Designing a nanobody against a Tn5 transposase dimerisation domain-containing protein

The target was a Burkholderiales protein containing a Tn5 transposase dimerisation domain, and the sequence used may represent just one domain of it.

Target sequence: MSRQSVLTDGSTLLFFDPDEIQAAYLLRKKTPPDKPRLNDVLRQVACIGGFLARKSDGEPGVKTIWLGLKDVHVAVETIRTLREIGALKSCV

Starting nanobody (VHH) sequence: QLQLVESGGGLVQAGGSMRLSCAASGTIIPGIMGWHRQAPGKQRELVAKILDGGTNYDDSVKGRFTISRDNTKNTVYLQMNSLKVEDTAVYYCAATTSLSGSQYYWGQGTQVTVSS

In silico complex, binder last:
């Protein structure tokens, strides 16, 4: 089956691999858009790390992004491990 | 204006090592810096990234490549060991100067060719 959710505008892929992008939206309980933009991916990662994302409060901090990335990477490794051992059942 | 200039690429035999440099003109602002590569006819892929001392690597290069940053020289390095033919690509340095993702830069690339 083809997967269209990993296609991006190019700037996002300079900083995030497709699995990281997918994991970020999964942790946010969202479906990734067809072409995730860099600013939106960073916002998802920041929110995972504790950024409140209220109105235009400014940019997330380095610590917030790093905390979000740690969770994203755990999610990526968990999903990959589940696929490898055959424990992940997919209806799609 | 920020300029990123990659250097250090060239031809190397499989099993060899190579060190890439990415020099930034101006102040490196806190953000993600990293290396990306693209082989002919293939999609670009993230190789390694660094944020405030924390690093992350693509699985295909873990244990062989090391990203590091020298803030006194505004320079990011990629040390590549145990090179394989599959590592052949144009390597690009990229940086965000804004953690909201509104401002990012990338260089012109440097060719790495690994021959068997």
């Amino acid at each position: 089956m083809s997967r269209q959710s990993v296609l991006t505008d190019g700037s996002t892929l300079l900083f995030f691999d497709p699995d990281e992008i997918q994991a970020a939206y999964l942790l946010r309980k969202k479906t990734p858009p067809d072409k995730p933009r860099l600013n939106d991916v960073l916002r998802q990662v920041a929110c995972i790390g504790g950024f409140l994302a209220r109105k235009s409060d400014g940019e997330p901090g380095v610590k917030t992004i790093w905390l979000g990335l740690k969770d994203v990477h755990v999610a990526v490794e968990t999903i990959r491990t589940l696929r490898e051992i055959g424990a992940l059942k997919s209806c799609v | 204006q920020l300029q990123l200039v990659e250097s250090g690429g060239g031809l190397v035999q499989a099993g060899g090592s190579m060190r890439l440099s990415c020099a930034a003109s101006g102040t490196i602002i806190p953000g993600i810096m990293g290396w990306h590569r693209q082989a002919p006819g293939k999609q670009r892929e993230l190789v390694a990234k660094i944020l405030d001392g924390g690093t992350n690597y693509d699985d295909s290069v873990k244990g062989r490549f090391t990203i590091s940053r020298d803030n006194t020289k505004n320079t990011v390095y990629l040390q590549m060991n145990s090179l394989k033919v599959e590592d052949t690509a144009v390597y690009y340095c990229a940086a965000t100067t804004s953690l909201s993702g509104s401002q990012y830069y990338w260089g012109q690339g440097t060719q790495v060719t690994v021959s068997s």

Residues are numbered sequentially along each chain, not by an antibody scheme. The structures and binding effects described here, however plausible, were all predicted rather than measured.

The site lay largely on target helices and combined hydrophobic surfaces, around L14 and F15 and around V62 and I65, with charged residues such as E20, E59 and R80. The nanobody met it through its three CDR loops and part of its framework. Each trial applied swaps to the best design so far, called the reference, which at first was the starting nanobody.

Trial 1. Following S98R+G101H+Y104W, the binder was predicted to bind far less tightly. In the reference, binder S98 hydrogen-bonded to target E59, G101 grazed target L38, N39 and L42, and Y104 rested on target S11, L14 and F15. All three replacements were larger, so crowding was a possible cause, but the variant could not be placed reliably enough to tell.

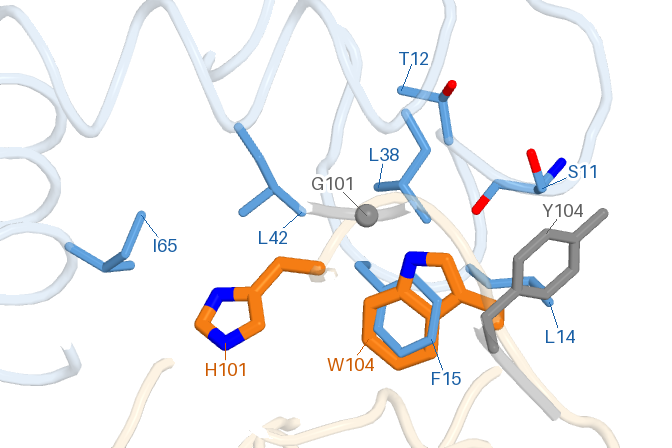
Y104W and G101H laid onto the reference pose near target S11, L14, F15, L38 and L42, with old side chains gray, new ones orange and target residues blue. Each close-up shows one of several predicted models, with close polar atoms joined by dashes; a bond that most other predictions lack is treated as absent in the text.

Trial 2. D52S+T96Y+G101S was tried, and binding dropped sharply, per the model. Binder D52 had lain against target V62, and T96 against target F15. No dependable pose emerged. A tyrosine ring may have been too bulky beside target F15, although its effect could not be separated from those of the two serines.

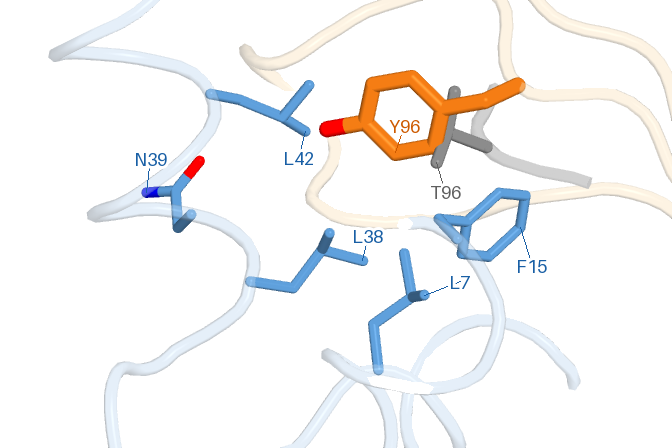
T96Y with target L7, F15, L38, N39 and L42.

Trial 3. Binding was evaluated for P30V+A94F+S100Y, which hurt predicted binding badly. Binder P30 in CDR1 had only brushed target V62, while in CDR3, A94 had touched target F15 and S100 target E59. Two aromatic rings in place of small side chains could have disturbed the fit of CDR3, but the new contacts remained unknown.

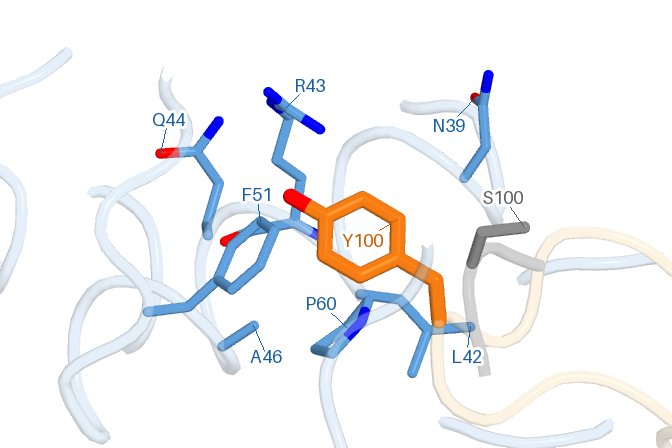
S100Y laid onto the reference pose, near target N39, L42, R43, F51 and P60.

Trial 4. Following K49A+N56L, the binder was expected to hold the target much more weakly. Binder K49 in CDR2 had formed a salt bridge with target E20 and a hydrogen bond to the backbone of target F15, while N56 lay against target H73. The variant had no trustworthy pose, but alanine could supply neither of the lysine's interactions, a plausible part of the loss.

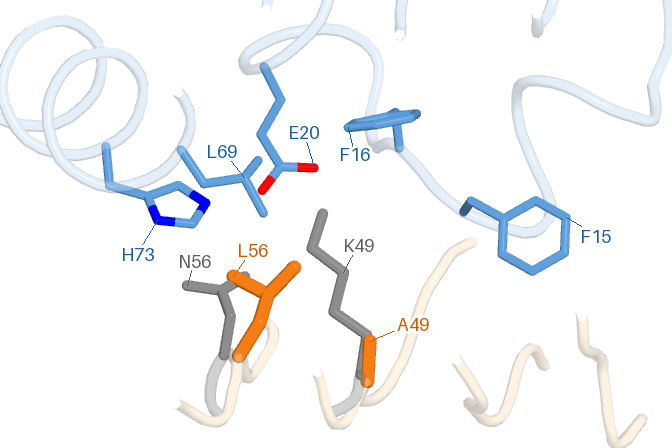
N56L and K49A laid onto the reference pose, with target F15, E20 and H73.

Trial 5. D52Y+G101M was tried, and modelled binding dropped. The swaps enlarged the binder residue next to target V62 and added a side chain near target L38 and L42. Such hydrophobic neighbours might seem to invite larger groups, yet no well-defined complex resulted. Glycine permits unusual backbone angles, so replacing it may have strained CDR3.

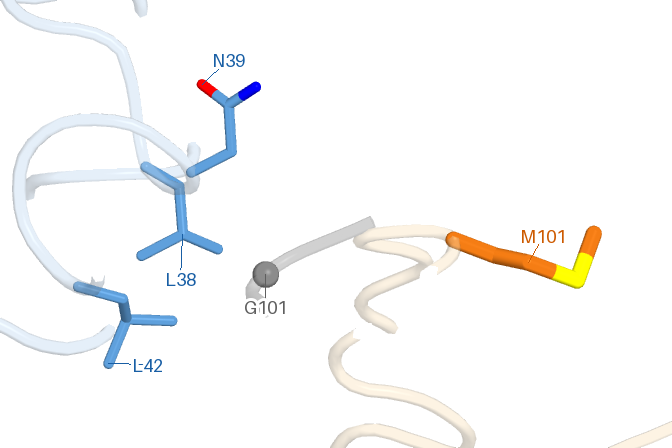
G101M laid onto the reference pose, beside target L38, N39 and L42.

Trial 6. Binding was evaluated for K49P+L51V, which greatly weakened it in the prediction. Proline lacked the charged amine with which binder K49 had engaged target E20 and F15, and it might also have distorted the backbone. Valine shortened the side chain that had reached target V62 and I65. With the pose uncertain, neither swap could be singled out.

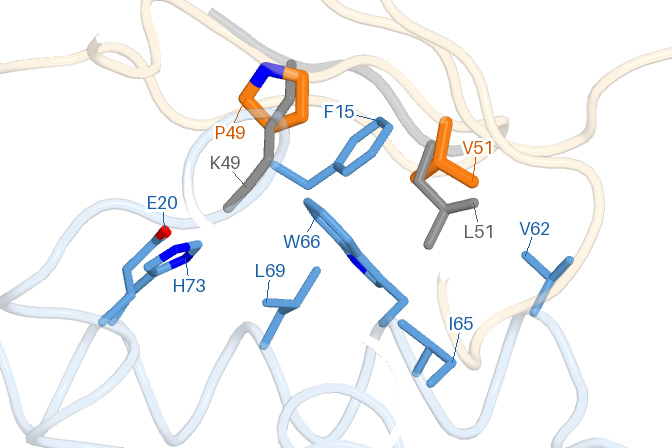
K49P and L51V laid onto the reference pose, with target F15, E20, V62 and I65.

Trial 7. Following K49H+S100N, computed binding was far weaker. Histidine, shorter than lysine and mostly uncharged at neutral pH, was probably a poor partner for target E20. The second swap altered the binder serine beside target E59 and could also have contributed. The model gave no reliable picture of either new side chain.

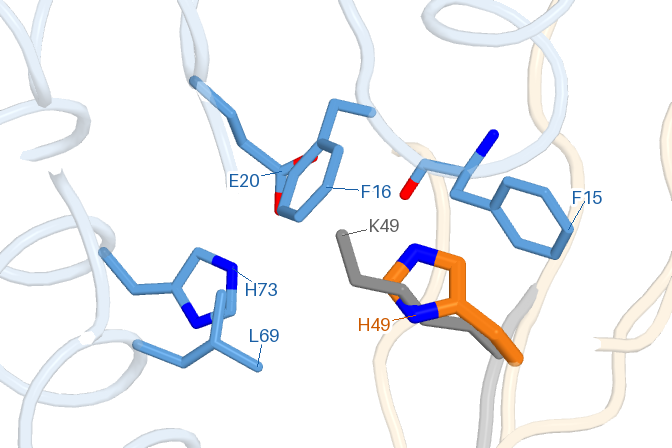
K49H laid onto the reference pose, among target F15, F16, E20, L69 and H73.

Trial 8. L51I+G54L+N56R was tried, and binding rose greatly, per the model. Binder I51 kept the contacts with target V62 and I65. Where G54 had only grazed target W66, L54 lay against target W66, L69, K70 and H73. Binder R56 still touched target H73 and added salt bridges to target D17 and E20, while binder D52 gained a backbone hydrogen bond with target W66. The added hydrophobic burial and charge pairing apparently outweighed any repulsion from binder R56 and K62 lying near target R80. All three swaps were carried forward as the new reference.

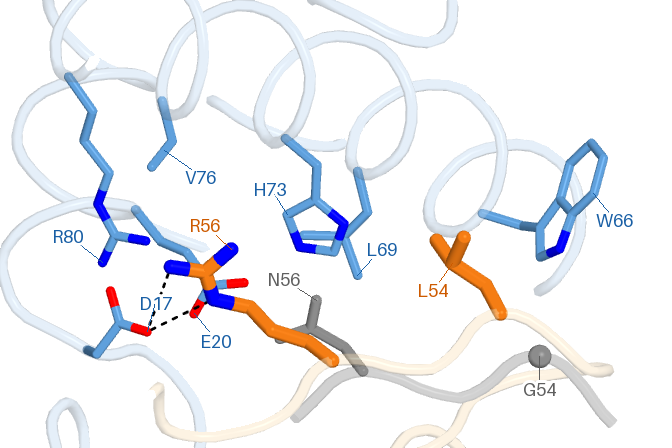
N56R and G54L with target D17, E20, W66, L69, H73 and R80.

Trial 9. Binding was evaluated for T55Q+S100Y, which severely hurt predicted binding. Binder T55 had scarcely reached target H73, and S100 had sat against target E59. These modest contacts did not explain so large a loss, and the variant's placement was uncertain. S100Y had also appeared in trial 3, suggesting, without proving, that a large ring fitted poorly there.

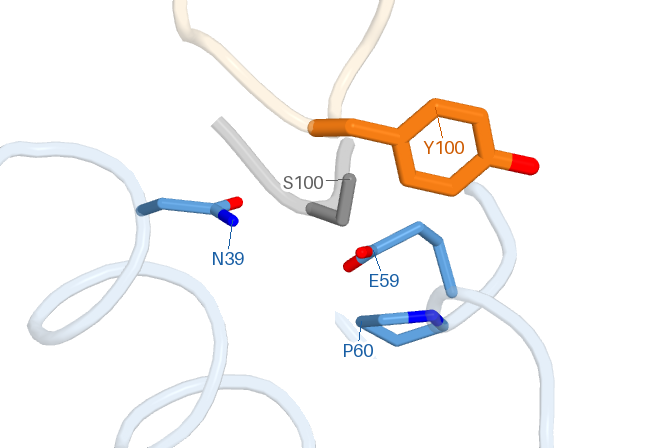
S100Y with target N39, E59 and P60.

Trial 10. Following K49L+G53F+R56Q, the binder was predicted to bind much less tightly. Two swaps removed the positive charges that had paired with target D17 and E20, and the third put a ring where binder G53 had skimmed target W66. No reliable complex was obtained, but leaving the acidic patch without partners was a likely cost.

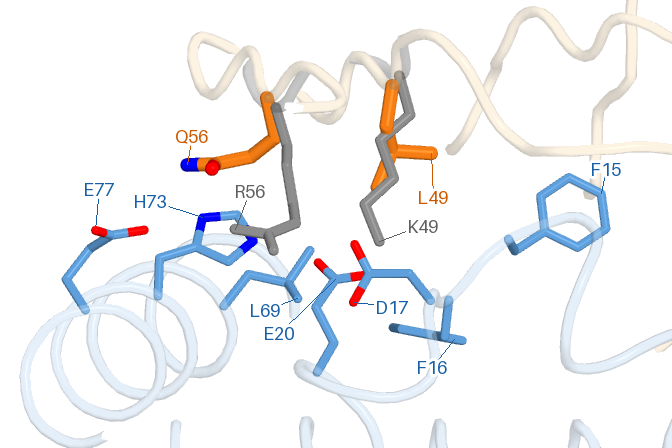
R56Q and K49L laid onto the reference pose, with target F15, D17, E20 and H73.

Trial 11. S100T+Y104V was tried, and computed binding fell steeply. In the reference, binder Y104 spanned target S5, S11, L14 and F15, a surface probably too broad for valine to cover. Threonine added only a methyl group near target E59, though without a settled pose even that change could not be dismissed.

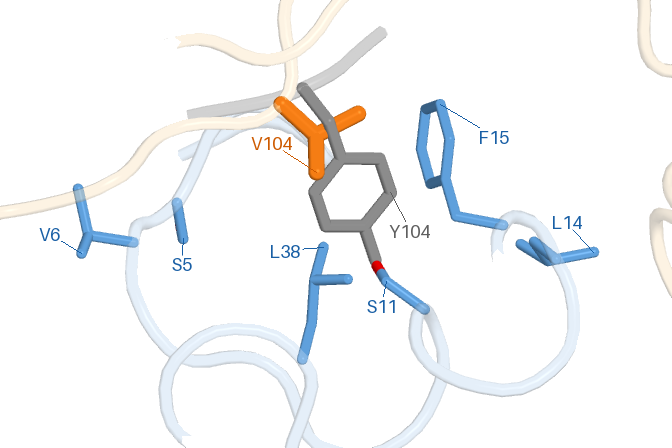
Y104V with target S5, S11, L14 and F15.

Trial 12. Binding was evaluated for D52Y+L54H, which greatly reduced it in the model. Binder Y52 touched target V62 and I65 but lacked the earlier backbone hydrogen bond with target W66. Binder H54 kept the leucine's neighbours and hydrogen-bonded to the backbone of target W66. The pose shifted, however: binder I51 left target V62 and I65 for F16 and L69, and binder R56 traded its salt bridge with target D17 for one with E77. The new contacts seemingly did not compensate for this rearrangement of CDR2.

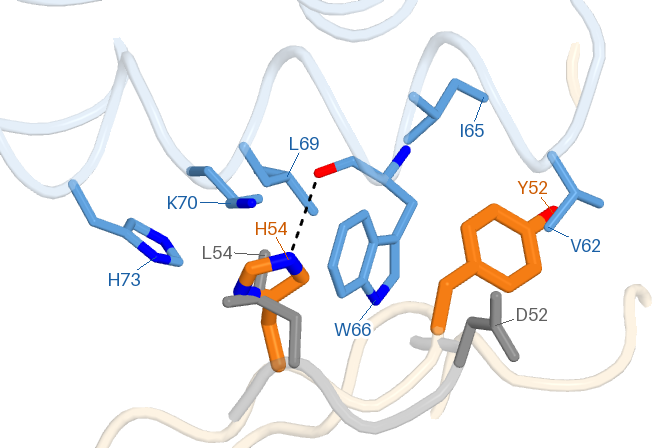
L54H and D52Y with target V62, I65, W66, L69, K70 and H73.

Trial 13. Following L99D+Y104V, far weaker binding was expected. Binder L99 had nestled against target G61, V62 and I65 and made a backbone hydrogen bond with target E59, whereas D99 found no lasting contact. Binder V104 retained only target F15. The pose moved, and although binder S102 gained a hydrogen bond to target N39, binder D52, D59 and S98 lost their respective contacts with target V62, R80 and E59. Stripping nonpolar surface from two parts of CDR3 plausibly loosened the whole interface.

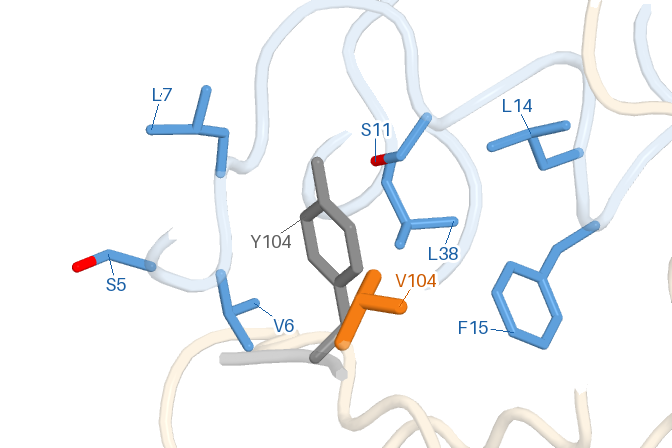
Y104V with target S5, L7, S11, L14 and F15.

Trial 14. G53D+T96L was tried, and binding rose, per the model. Binder D53 hydrogen-bonded to target W66, which glycine had hardly reached. Binder L96 kept the contact with target F15 and extended to target L42, as suited a longer, nonpolar side chain. These gains apparently outweighed the loss of binder I32's contact with target F15 and of binder D52's contacts with target V62 and W66. Neither swap was tested alone, and both entered the reference.

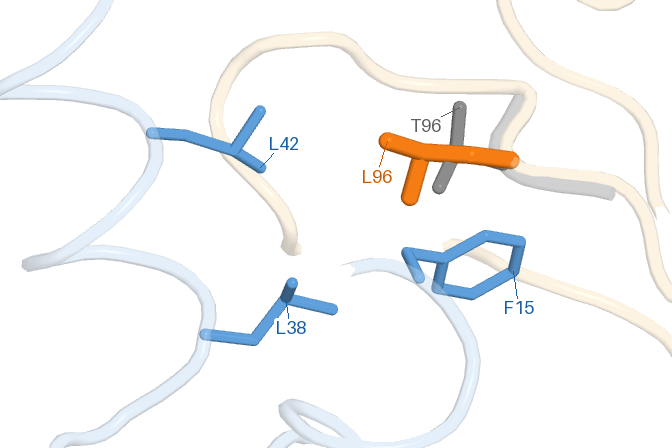
T96L with target F15, L38 and L42.

Trial 15. Binding was evaluated for I51L+R56N+L96Q, which hurt predicted binding heavily. The first two swaps restored starting residues where binder I51 had touched target V62, I65 and W66, and R56 had paired with target D17 and E20. The third placed a polar amide where leucine had met target F15 and L42. The pose was unresolved, but lost charge pairing and a poorer hydrophobic match were reasonable explanations.

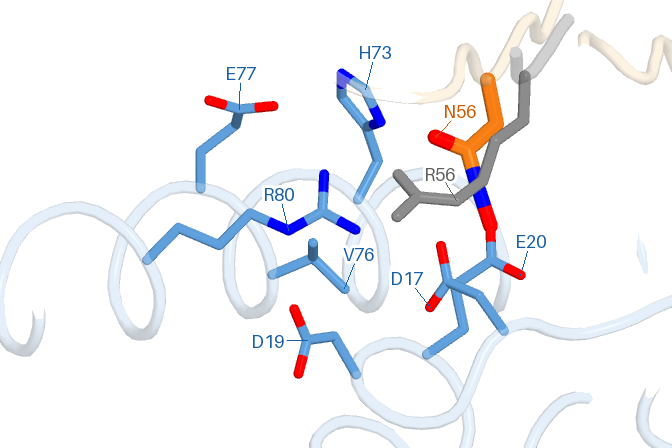
R56N with target D17, E20, H73 and R80.

Trial 16. Following S98T+L99D+S100Y, the binder was predicted to bind less tightly. Binder T98 touched target I65 instead of hydrogen-bonding to target E59, D99 kept none of the leucine's contacts, and Y100 only skimmed target E59. Elsewhere, binder D52, L96 and S102 gained contacts with target W66, L38 and N39, respectively, while binder Y104 lost target S11. As in trial 13, aspartate seemed a poor match for the surface around target V62 and I65.

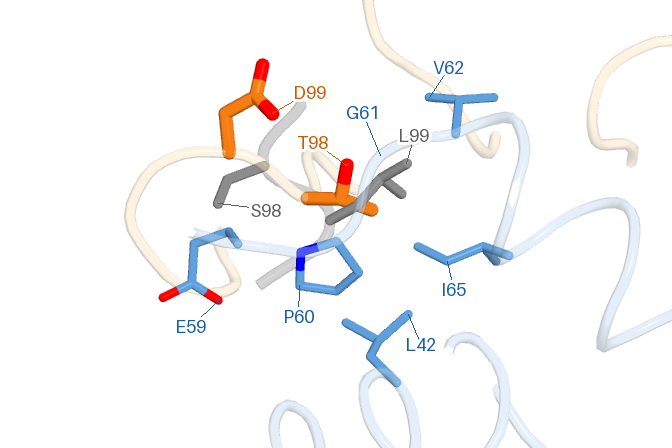
L99D and S98T, with the reference binder laid onto the new pose, near target E59, P60, G61, V62 and I65.

The best design overall came from trial 14. It carried L51I+G53D+G54L+N56R+T96L and was predicted to bind far better than the starting nanobody.

Final sequence: QLQLVESGGGLVQAGGSMRLSCAASGTIIPGIMGWHRQAPGKQRELVAKIIDDLTRYDDSVKGRFTISRDNTKNTVYLQMNSLKVEDTAVYYCAALTSLSGSQYYWGQGTQVTVSS

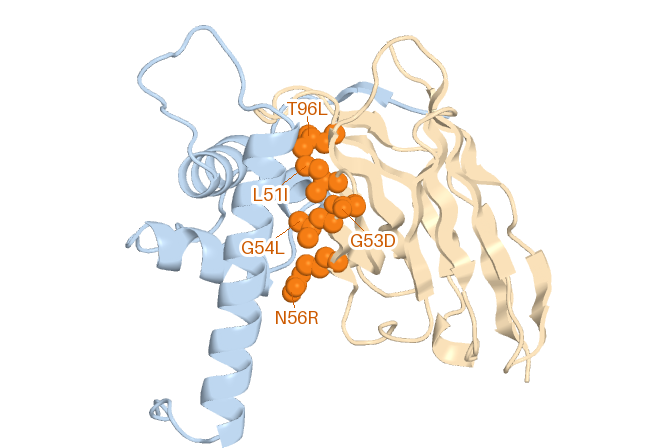
The whole final complex, with the target pale blue, the binder pale orange and the side chains that differ from the start as orange spheres.

The final interface was modelled with confidence. It also included the target's N-terminal segment, where binder Y104, W106 and Q108 made backbone-to-backbone hydrogen bonds with target S5, R3 and M1, respectively, in a strand-like pairing.

Because swaps always came in groups, the preferences of single positions remained inferences. In CDR2, the predictions favored long, positively charged side chains at binder K49 and R56, facing the target's acidic D17 and E20 patch. They favored aliphatic residues at binder I51 and L54, along the target surface from V62 to H73, and a hydrogen-bond partner for target W66 at binder D53. In CDR3, they favored leucine at 96 for target F15 and L42, leucine at 99 for target V62 and I65, and tyrosine at 104 across target S11, L14 and F15, with binder S98, S100 and G101 kept small.

The predictions disfavored designs that removed the positive charge at binder 49 or 56, put tyrosine at 52 or 100, placed tyrosine or glutamine at 96 or aspartate at 99, or exchanged Y104 for valine or tryptophan. Added bulk was favored where it reached neighbouring target surface with matching chemistry and left the main anchors in place.